# Redesigning a nanobody against a universal stress protein

The target is a nucleotide-binding universal stress protein of the UspA family. The site considered here combines an acidic helical surface with neighboring strands and a loop.

Target sequence: MDTIVVPVAHHNRWNRQVANIAAELEDVSDTRALVVYQFTDDLESTIEHLDVDRQAADVDELAARKSGVAEMVETLDERGMSCSVRGIETAEEKGEELLNLVKAEDADRIYMYSRKRSPAGKAIFGSGLQTVLFNSSVPVVVVPPNIE

Starting nanobody: QVQLQESGGGLVQAGGSLRLSCAASGRTAFIYRTGWFRQAPGKEREFVATISLSGRSTYYTDSVKGRFTISRDNAKNTVYLQMNSLKPDDTAVYYCAAKGLLNFESPTEESYKYWGQGTQVTVSS

Structure prediction before any mutation:
Amino acid sequence: MDTIVVPVAHHNRWNRQVANIAAELEDVSDTRALVVYQFTDDLESTIEHLDVDRQAADVDELAARKSGVAEMVETLDERGMSCSVRGIETAEEKGEELLNLVKAEDADRIYMYSRKRSPAGKAIFGSGLQTVLFNSSVPVVVVPPNIE
Amino acid sequence: QVQLQESGGGLVQAGGSLRLSCAASGRTAFIYRTGWFRQAPGKEREFVATISLSGRSTYYTDSVKGRFTISRDNAKNTVYLQMNSLKPDDTAVYYCAAKGLLNFESPTEESYKYWGQGTQVTVSS
């Protein structure tokens, strides 16, 4: 049973695309997905919106309520892949946090979406994706935007 | 930490209808698929129907297609099984079950982690 790490992207279309690509590339009967939501500046607003006590807040439960997580999970489940959810409070670099989770979970691969290319055709990597690409000890699958 | 409670079972004449309900309580944010299973006397438990959290994805076993409809009301954390054109062969204990998002329990993970206690459906001829 392989474990893949799949961080939630900003846009639900990208989440569907990443999920569909993962299900296409993986043996869904022998792969499980750890869906990861990284809270940056939205953790407090999420706690407030859901009217929960911050001291009692379970970050994984808060992640499970995010629409991007729901979209990812439902797409993977429809394709037959088992899912679990993690929320991460981001105090530092997002890429390093993902790599720490990959190590902690003994994950086999990590999926990442890429940003748009510049007008000059050069790839523009966000700092999180760059960190993962340079420092991952496991294969990284990069999903470009606007795959149709 | 998720509890499922079935209701709506009972005795009904063949050709009749019955609606089962499955109410979820506890940490329901971790539920992403809910389904119905049934077990007739002397038989193994079998899948009946399942529905995704959004309601977009539903599946039915062949023997109930066109007669049973699974639906959900997310405001009430409740999933329903509308059973029409009931047959004596539908007689069974019906169980509600749900898939969760919390930690994987084993490499050969069972899909449905949470189970109700069951409700009896008896269809008389």

All structures are computed rather than measured, and each outcome reflects how a predictive model rates the interface. Nanobody residues are numbered sequentially, without an antibody scheme. Each design is made from and compared with the best so far, called the reference. Initially this is the starting nanobody, which cannot be placed reliably on the target.

## 1. Ser52Asn and Leu53Phe

Together, Ser52Asn and Leu53Phe in CDR2 are predicted to weaken binding. Both side chains grow, but neither design nor reference has a dependable pose, so contacts cannot explain the loss.

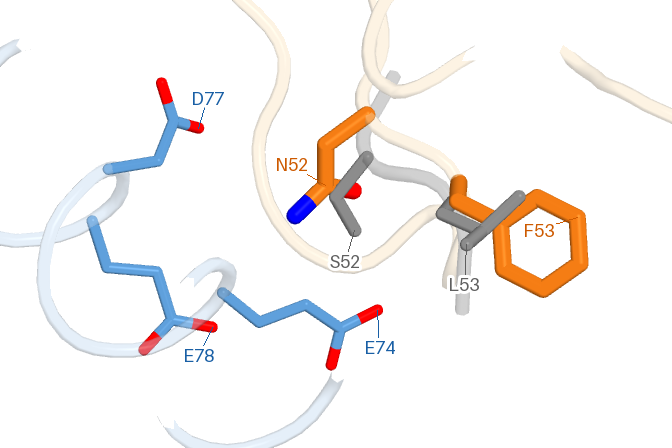
Ser52Asn and Leu53Phe, with old side chains gray, new ones orange, and target Glu74, Asp77 and Glu78 blue. The close-ups each come from a single predicted structure, whose polar contacts are dashed; only those that persist from model to model count as bonds in the text.

## 2. Ser54Asn, Arg56Ile and Asn103Arg

With Ser54Asn, Arg56Ile and Asn103Arg, predicted affinity is lower. A positive charge leaves CDR2 and another appears in CDR3, but the placement remains too uncertain to interpret.

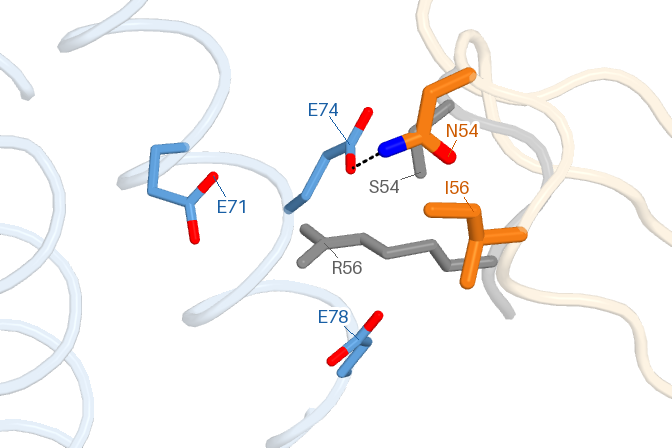
Arg56Ile and Ser54Asn with target Glu71, Glu74 and Glu78.

## 3. Phe30Arg, Ser52Leu and Tyr59Met

Combining Phe30Arg in CDR1 with Ser52Leu and Tyr59Met in CDR2 is computed to be unfavorable. Two aromatic rings and a small polar side chain are replaced, again without a trustworthy pose. The starting nanobody remains the reference.

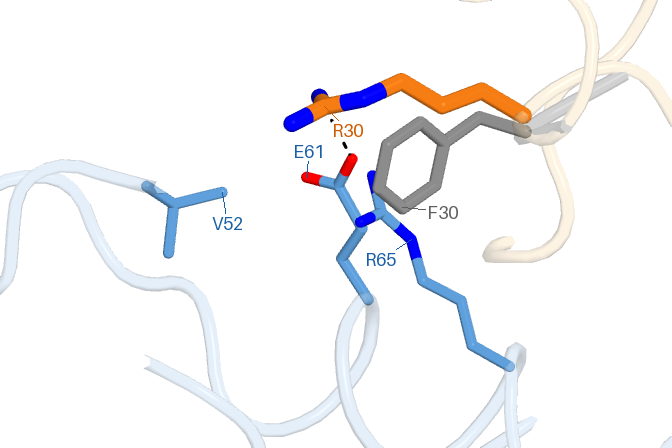
Phe30Arg with target Val52, Glu61 and Arg65, the old binder overlaid on the new pose.

## 4. Tyr32Leu, Leu53Arg and Asn103Asp

Tyr32Leu, Leu53Arg and Asn103Asp, one in each CDR, are predicted to strengthen binding greatly. A credible pose emerges. Leu32 rests against target Val73, Glu74 and Asp77, Arg53 hydrogen-bonds to the backbone of target Ala64, and the backbone of Asp103 bonds to target Ser84.

Leucine plausibly suits the valine and the carbon portions of the acidic side chains, although no change can be credited alone. This design becomes the reference.

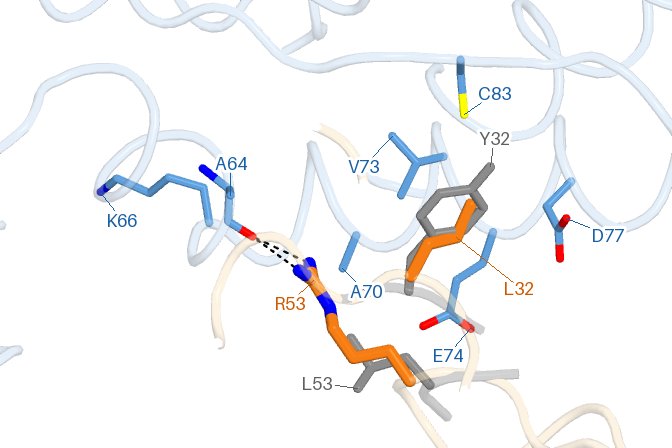
Tyr32Leu and Leu53Arg with target residues including Ala64, Val73, Glu74 and Asp77.

## 5. Ala29Tyr

Ala29Tyr in CDR1 is predicted to be beneficial. Like alanine, tyrosine lies against target Arg65, but the pose shifts. Binder Leu101 gives up backbone hydrogen bonds to target Ser84 and Val85 and settles against Ala64. Binder Leu102 takes over the backbone pairing with Val85 and touches target Glu61, while binder Phe30 leaves target Asp60.

The gain may come from the ring's broader surface against arginine, the rearranged CDR3, or both. Tyr29 is carried forward.

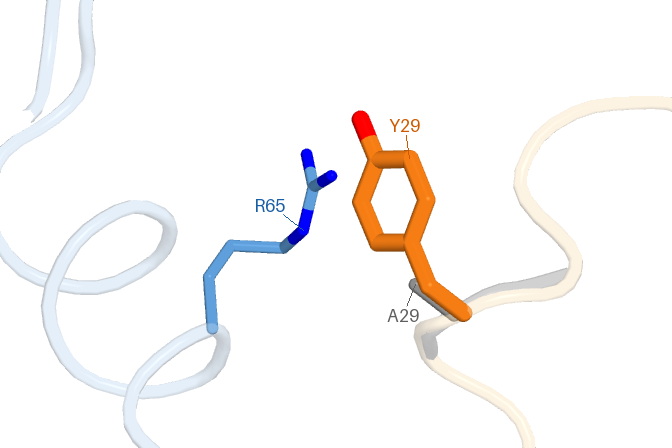
Ala29Tyr with target Arg65, the old binder overlaid on the new pose.

## 6. Ser52Asn and Phe104Tyr

Predicted affinity is much lower with Ser52Asn and Phe104Tyr, and the pose becomes unreliable. In the reference, Ser52 hydrogen-bonds to target Glu74, while Phe104 in CDR3 nestles among target Val73, Asp77 and Cys83, pairing backbones with the last. A larger residue at 52 or an added hydroxyl at 104 may fit poorly, but their effects cannot be separated.

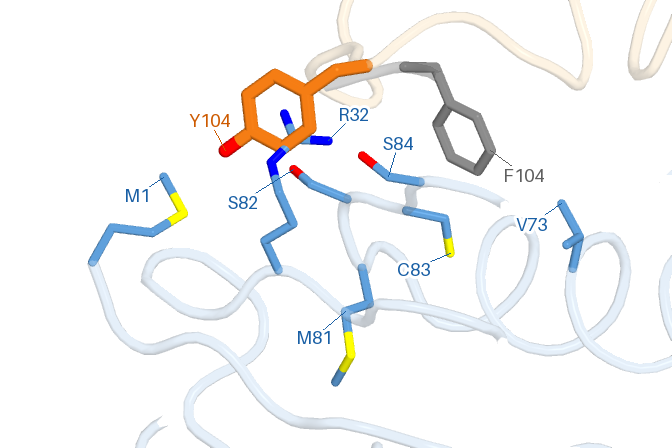
Phe104Tyr overlaid on the earlier pose, with target residues including Val73, Met81 and Cys83.

## 7. Arg27Gly and Tyr29Asn

The CDR1 pair Arg27Gly and Tyr29Asn is computed to be strongly unfavorable. Glycine loses the salt bridge to target Glu61, and the nanobody binds in a different modelled pose. Residue 29 leaves target Arg65 and hydrogen-bonds to Asp77 and the backbones of Met81 and Cys83. These new bonds apparently cannot replace the original arrangement.

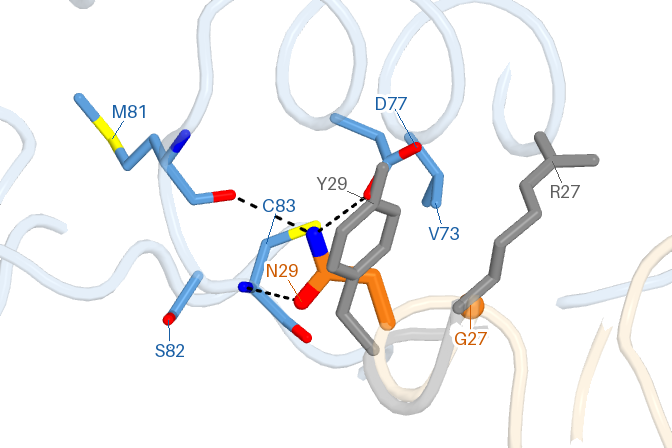
Tyr29Asn and Arg27Gly with target Asp77, Met81 and Cys83, the old binder overlaid on the new pose.

## 8. Glu105Arg

Glu105Arg in CDR3 is predicted to weaken binding sharply. Glutamate forms a salt bridge with target Arg32, whereas arginine finds no lasting partner. Binder Asp103 also loses its bonds to target Arg32 and Ser84. Reversing the charge near a target arginine probably unsettles this stretch of the loop.

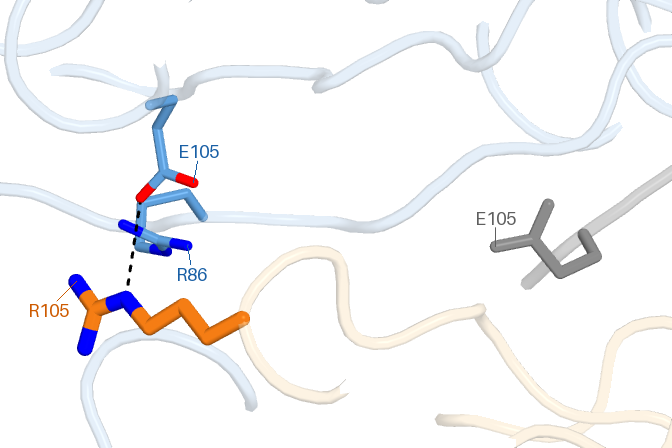
Binder Glu105Arg with the target's Arg86 and its own Glu105, the old binder overlaid on the new pose.

## 9. Arg27Val

On its own, Arg27Val is predicted to be highly deleterious, and no dependable pose remains. Short, uncharged valine cannot reproduce the salt bridge to target Glu61, which suggests that this pairing helps anchor CDR1. Design 5 is still the reference.

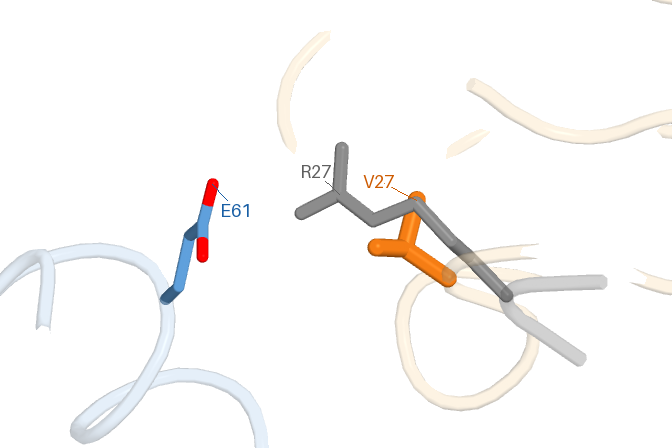
Arg27Val with target Glu61.

## 10. Ser57Asn and Leu101Met

Predicted affinity is higher with Ser57Asn in CDR2 and Leu101Met in CDR3. Residue 57 touches target Glu78 before and after, while residue 101 keeps target Ala64 but loses Val73. Flexible, unbranched methionine may fit more comfortably, though the contacts do not explain the gain. Both changes enter the reference.

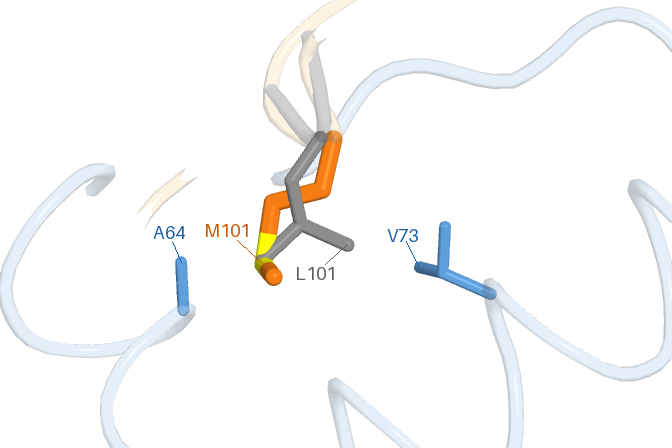
Leu101Met with target Ala64 and Val73.

## 11. Tyr29Asn, Phe30Tyr and Asn57His

Tyr29Asn, Phe30Tyr and Asn57His together are computed to be very unfavorable. Asn29 still touches target Arg65 but lacks the hydrogen bond that Tyr29 makes to its backbone in the current reference. Binder Leu102 also loses its packing against target Val85.

Meanwhile, Tyr30 adds a hydrogen bond to the backbone of target Glu61, and His57 reaches target Glu74 as well as Glu78. Both designs containing Asn29 fare badly, which casts suspicion on it, but neither isolates it.

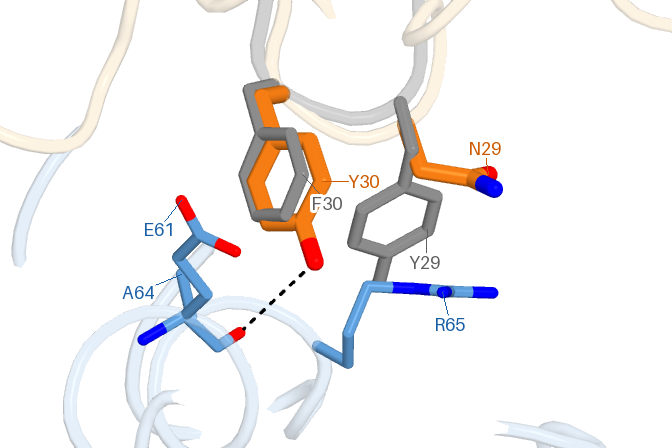
Phe30Tyr and Tyr29Asn with target Glu61, Ala64 and Arg65.

## 12. Ser106Leu

Ser106Leu in CDR3 is predicted to be deleterious. The serine's backbone hydrogen-bonds to target Ser82, whereas leucine makes no persistent contact. Backbone pairing with target Val85 slips from binder Leu102 to Met101, and Asp103 loses its salt bridge to target Arg32. The bulkier side chain may alter how the loop aligns with the strand.

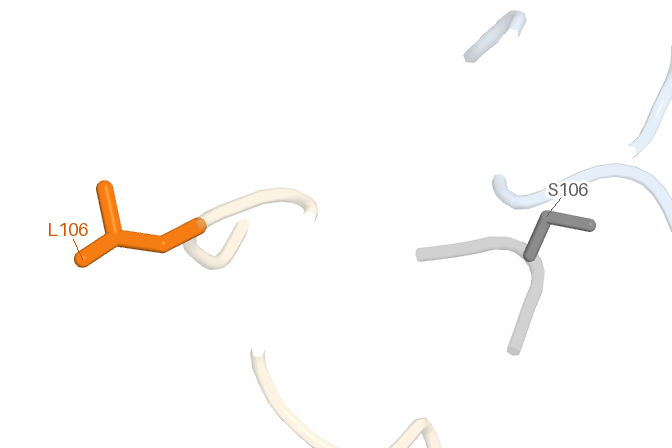
Ser106Leu, the old binder overlaid on the new pose, with no target residue near enough to draw.

## 13. Leu32Gln

With Leu32Gln, predicted affinity is far lower, and the placement becomes uncertain. Leucine sits against target Val73, Glu74 and Asp77. Glutamine is similar in size but polar, so this spot seems to need nonpolar packing despite its acidic surroundings.

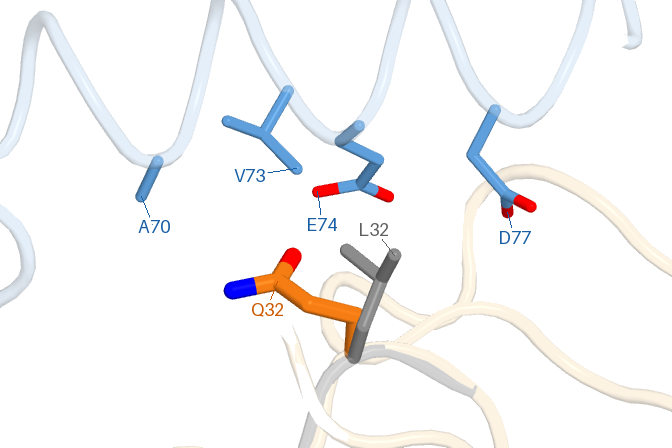
Leu32Gln overlaid on the earlier pose, with target Ala70, Val73, Glu74 and Asp77.

## 14. Gly55Ala

Gly55Ala in CDR2 is predicted to weaken binding substantially. Glycine only grazes target Glu74, alanine holds no contact, and binder Phe104 loses target Val73. These differences hardly explain so large a drop. Perhaps the loop needs backbone angles that glycine adopts more easily.

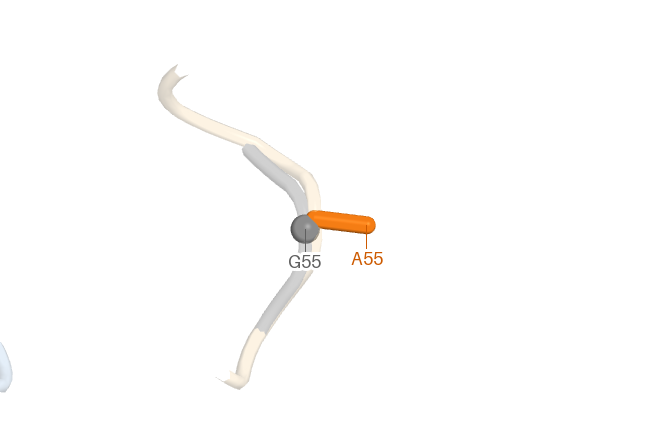
Gly55Ala, the old binder overlaid on the new pose, with no target residue within drawing range.

## 15. Asn57Tyr, Leu102Met and Met101Ile

The combination of Asn57Tyr, Leu102Met and Met101Ile is computed to be strongly unfavorable. Tyr57 adds contact with target Glu74, and residue 101 moves from target Ala64 to Ala70 and Val73. Met102 touches more of the helix but loses the backbone bond to target Val85, and binder Tyr29 loses its hydrogen bond to target Arg65. These losses may outweigh new bonds to target Glu74 and Glu78. The reference stands.

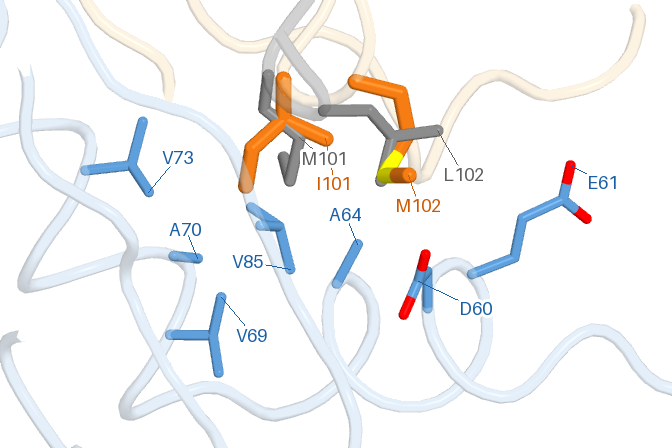
Leu102Met and Met101Ile with target residues including Glu61, Ala64, Val73 and Val85.

## What this target wants from a binder

The best is design 10, with far higher predicted affinity than the start and a confidently modelled interface. It carries Ala29Tyr, Tyr32Leu, Leu53Arg, Ser57Asn, Leu101Met and Asn103Asp.

Final nanobody: QVQLQESGGGLVQAGGSLRLSCAASGRTYFILRTGWFRQAPGKEREFVATISRSGRNTYYTDSVKGRFTISRDNAKNTVYLQMNSLKPDDTAVYYCAAKGMLDFESPTEESYKYWGQGTQVTVSS

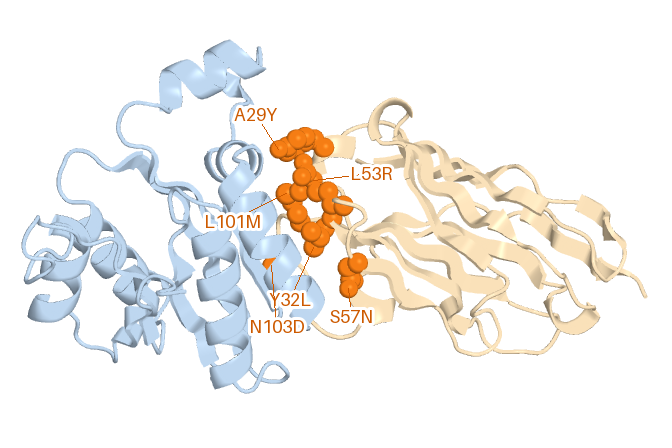
The final complex, with the target pale blue, the binder pale orange, and side chains that differ from the start as orange spheres.

The predictions favor charges matched locally. Binder Arg27 pairs with target Glu61, Arg56 with Glu71, Glu74 and Glu78, and Arg33 and Lys99 with Asp77, although only Arg27 is tested alone. Target Arg32 instead calls for acidic residues at binder positions 103 and 105.

For packing, they favor binder Tyr29 and Phe30 around target Arg65, nonpolar Leu32 and Phe104 around target Val73, and Met101 at target Ala64 together with Asn57 at target Glu78. Binder Leu102, Phe104 and Ser106 align CDR3 with the target strand through backbone hydrogen bonds to Val85, Cys83 and Ser82.

The predictions disfavor removing the charge at binder position 27, reversing it at 105, making 32 polar, or enlarging Gly55 or Ser106. They also caution against adding contacts at the expense of this backbone pairing.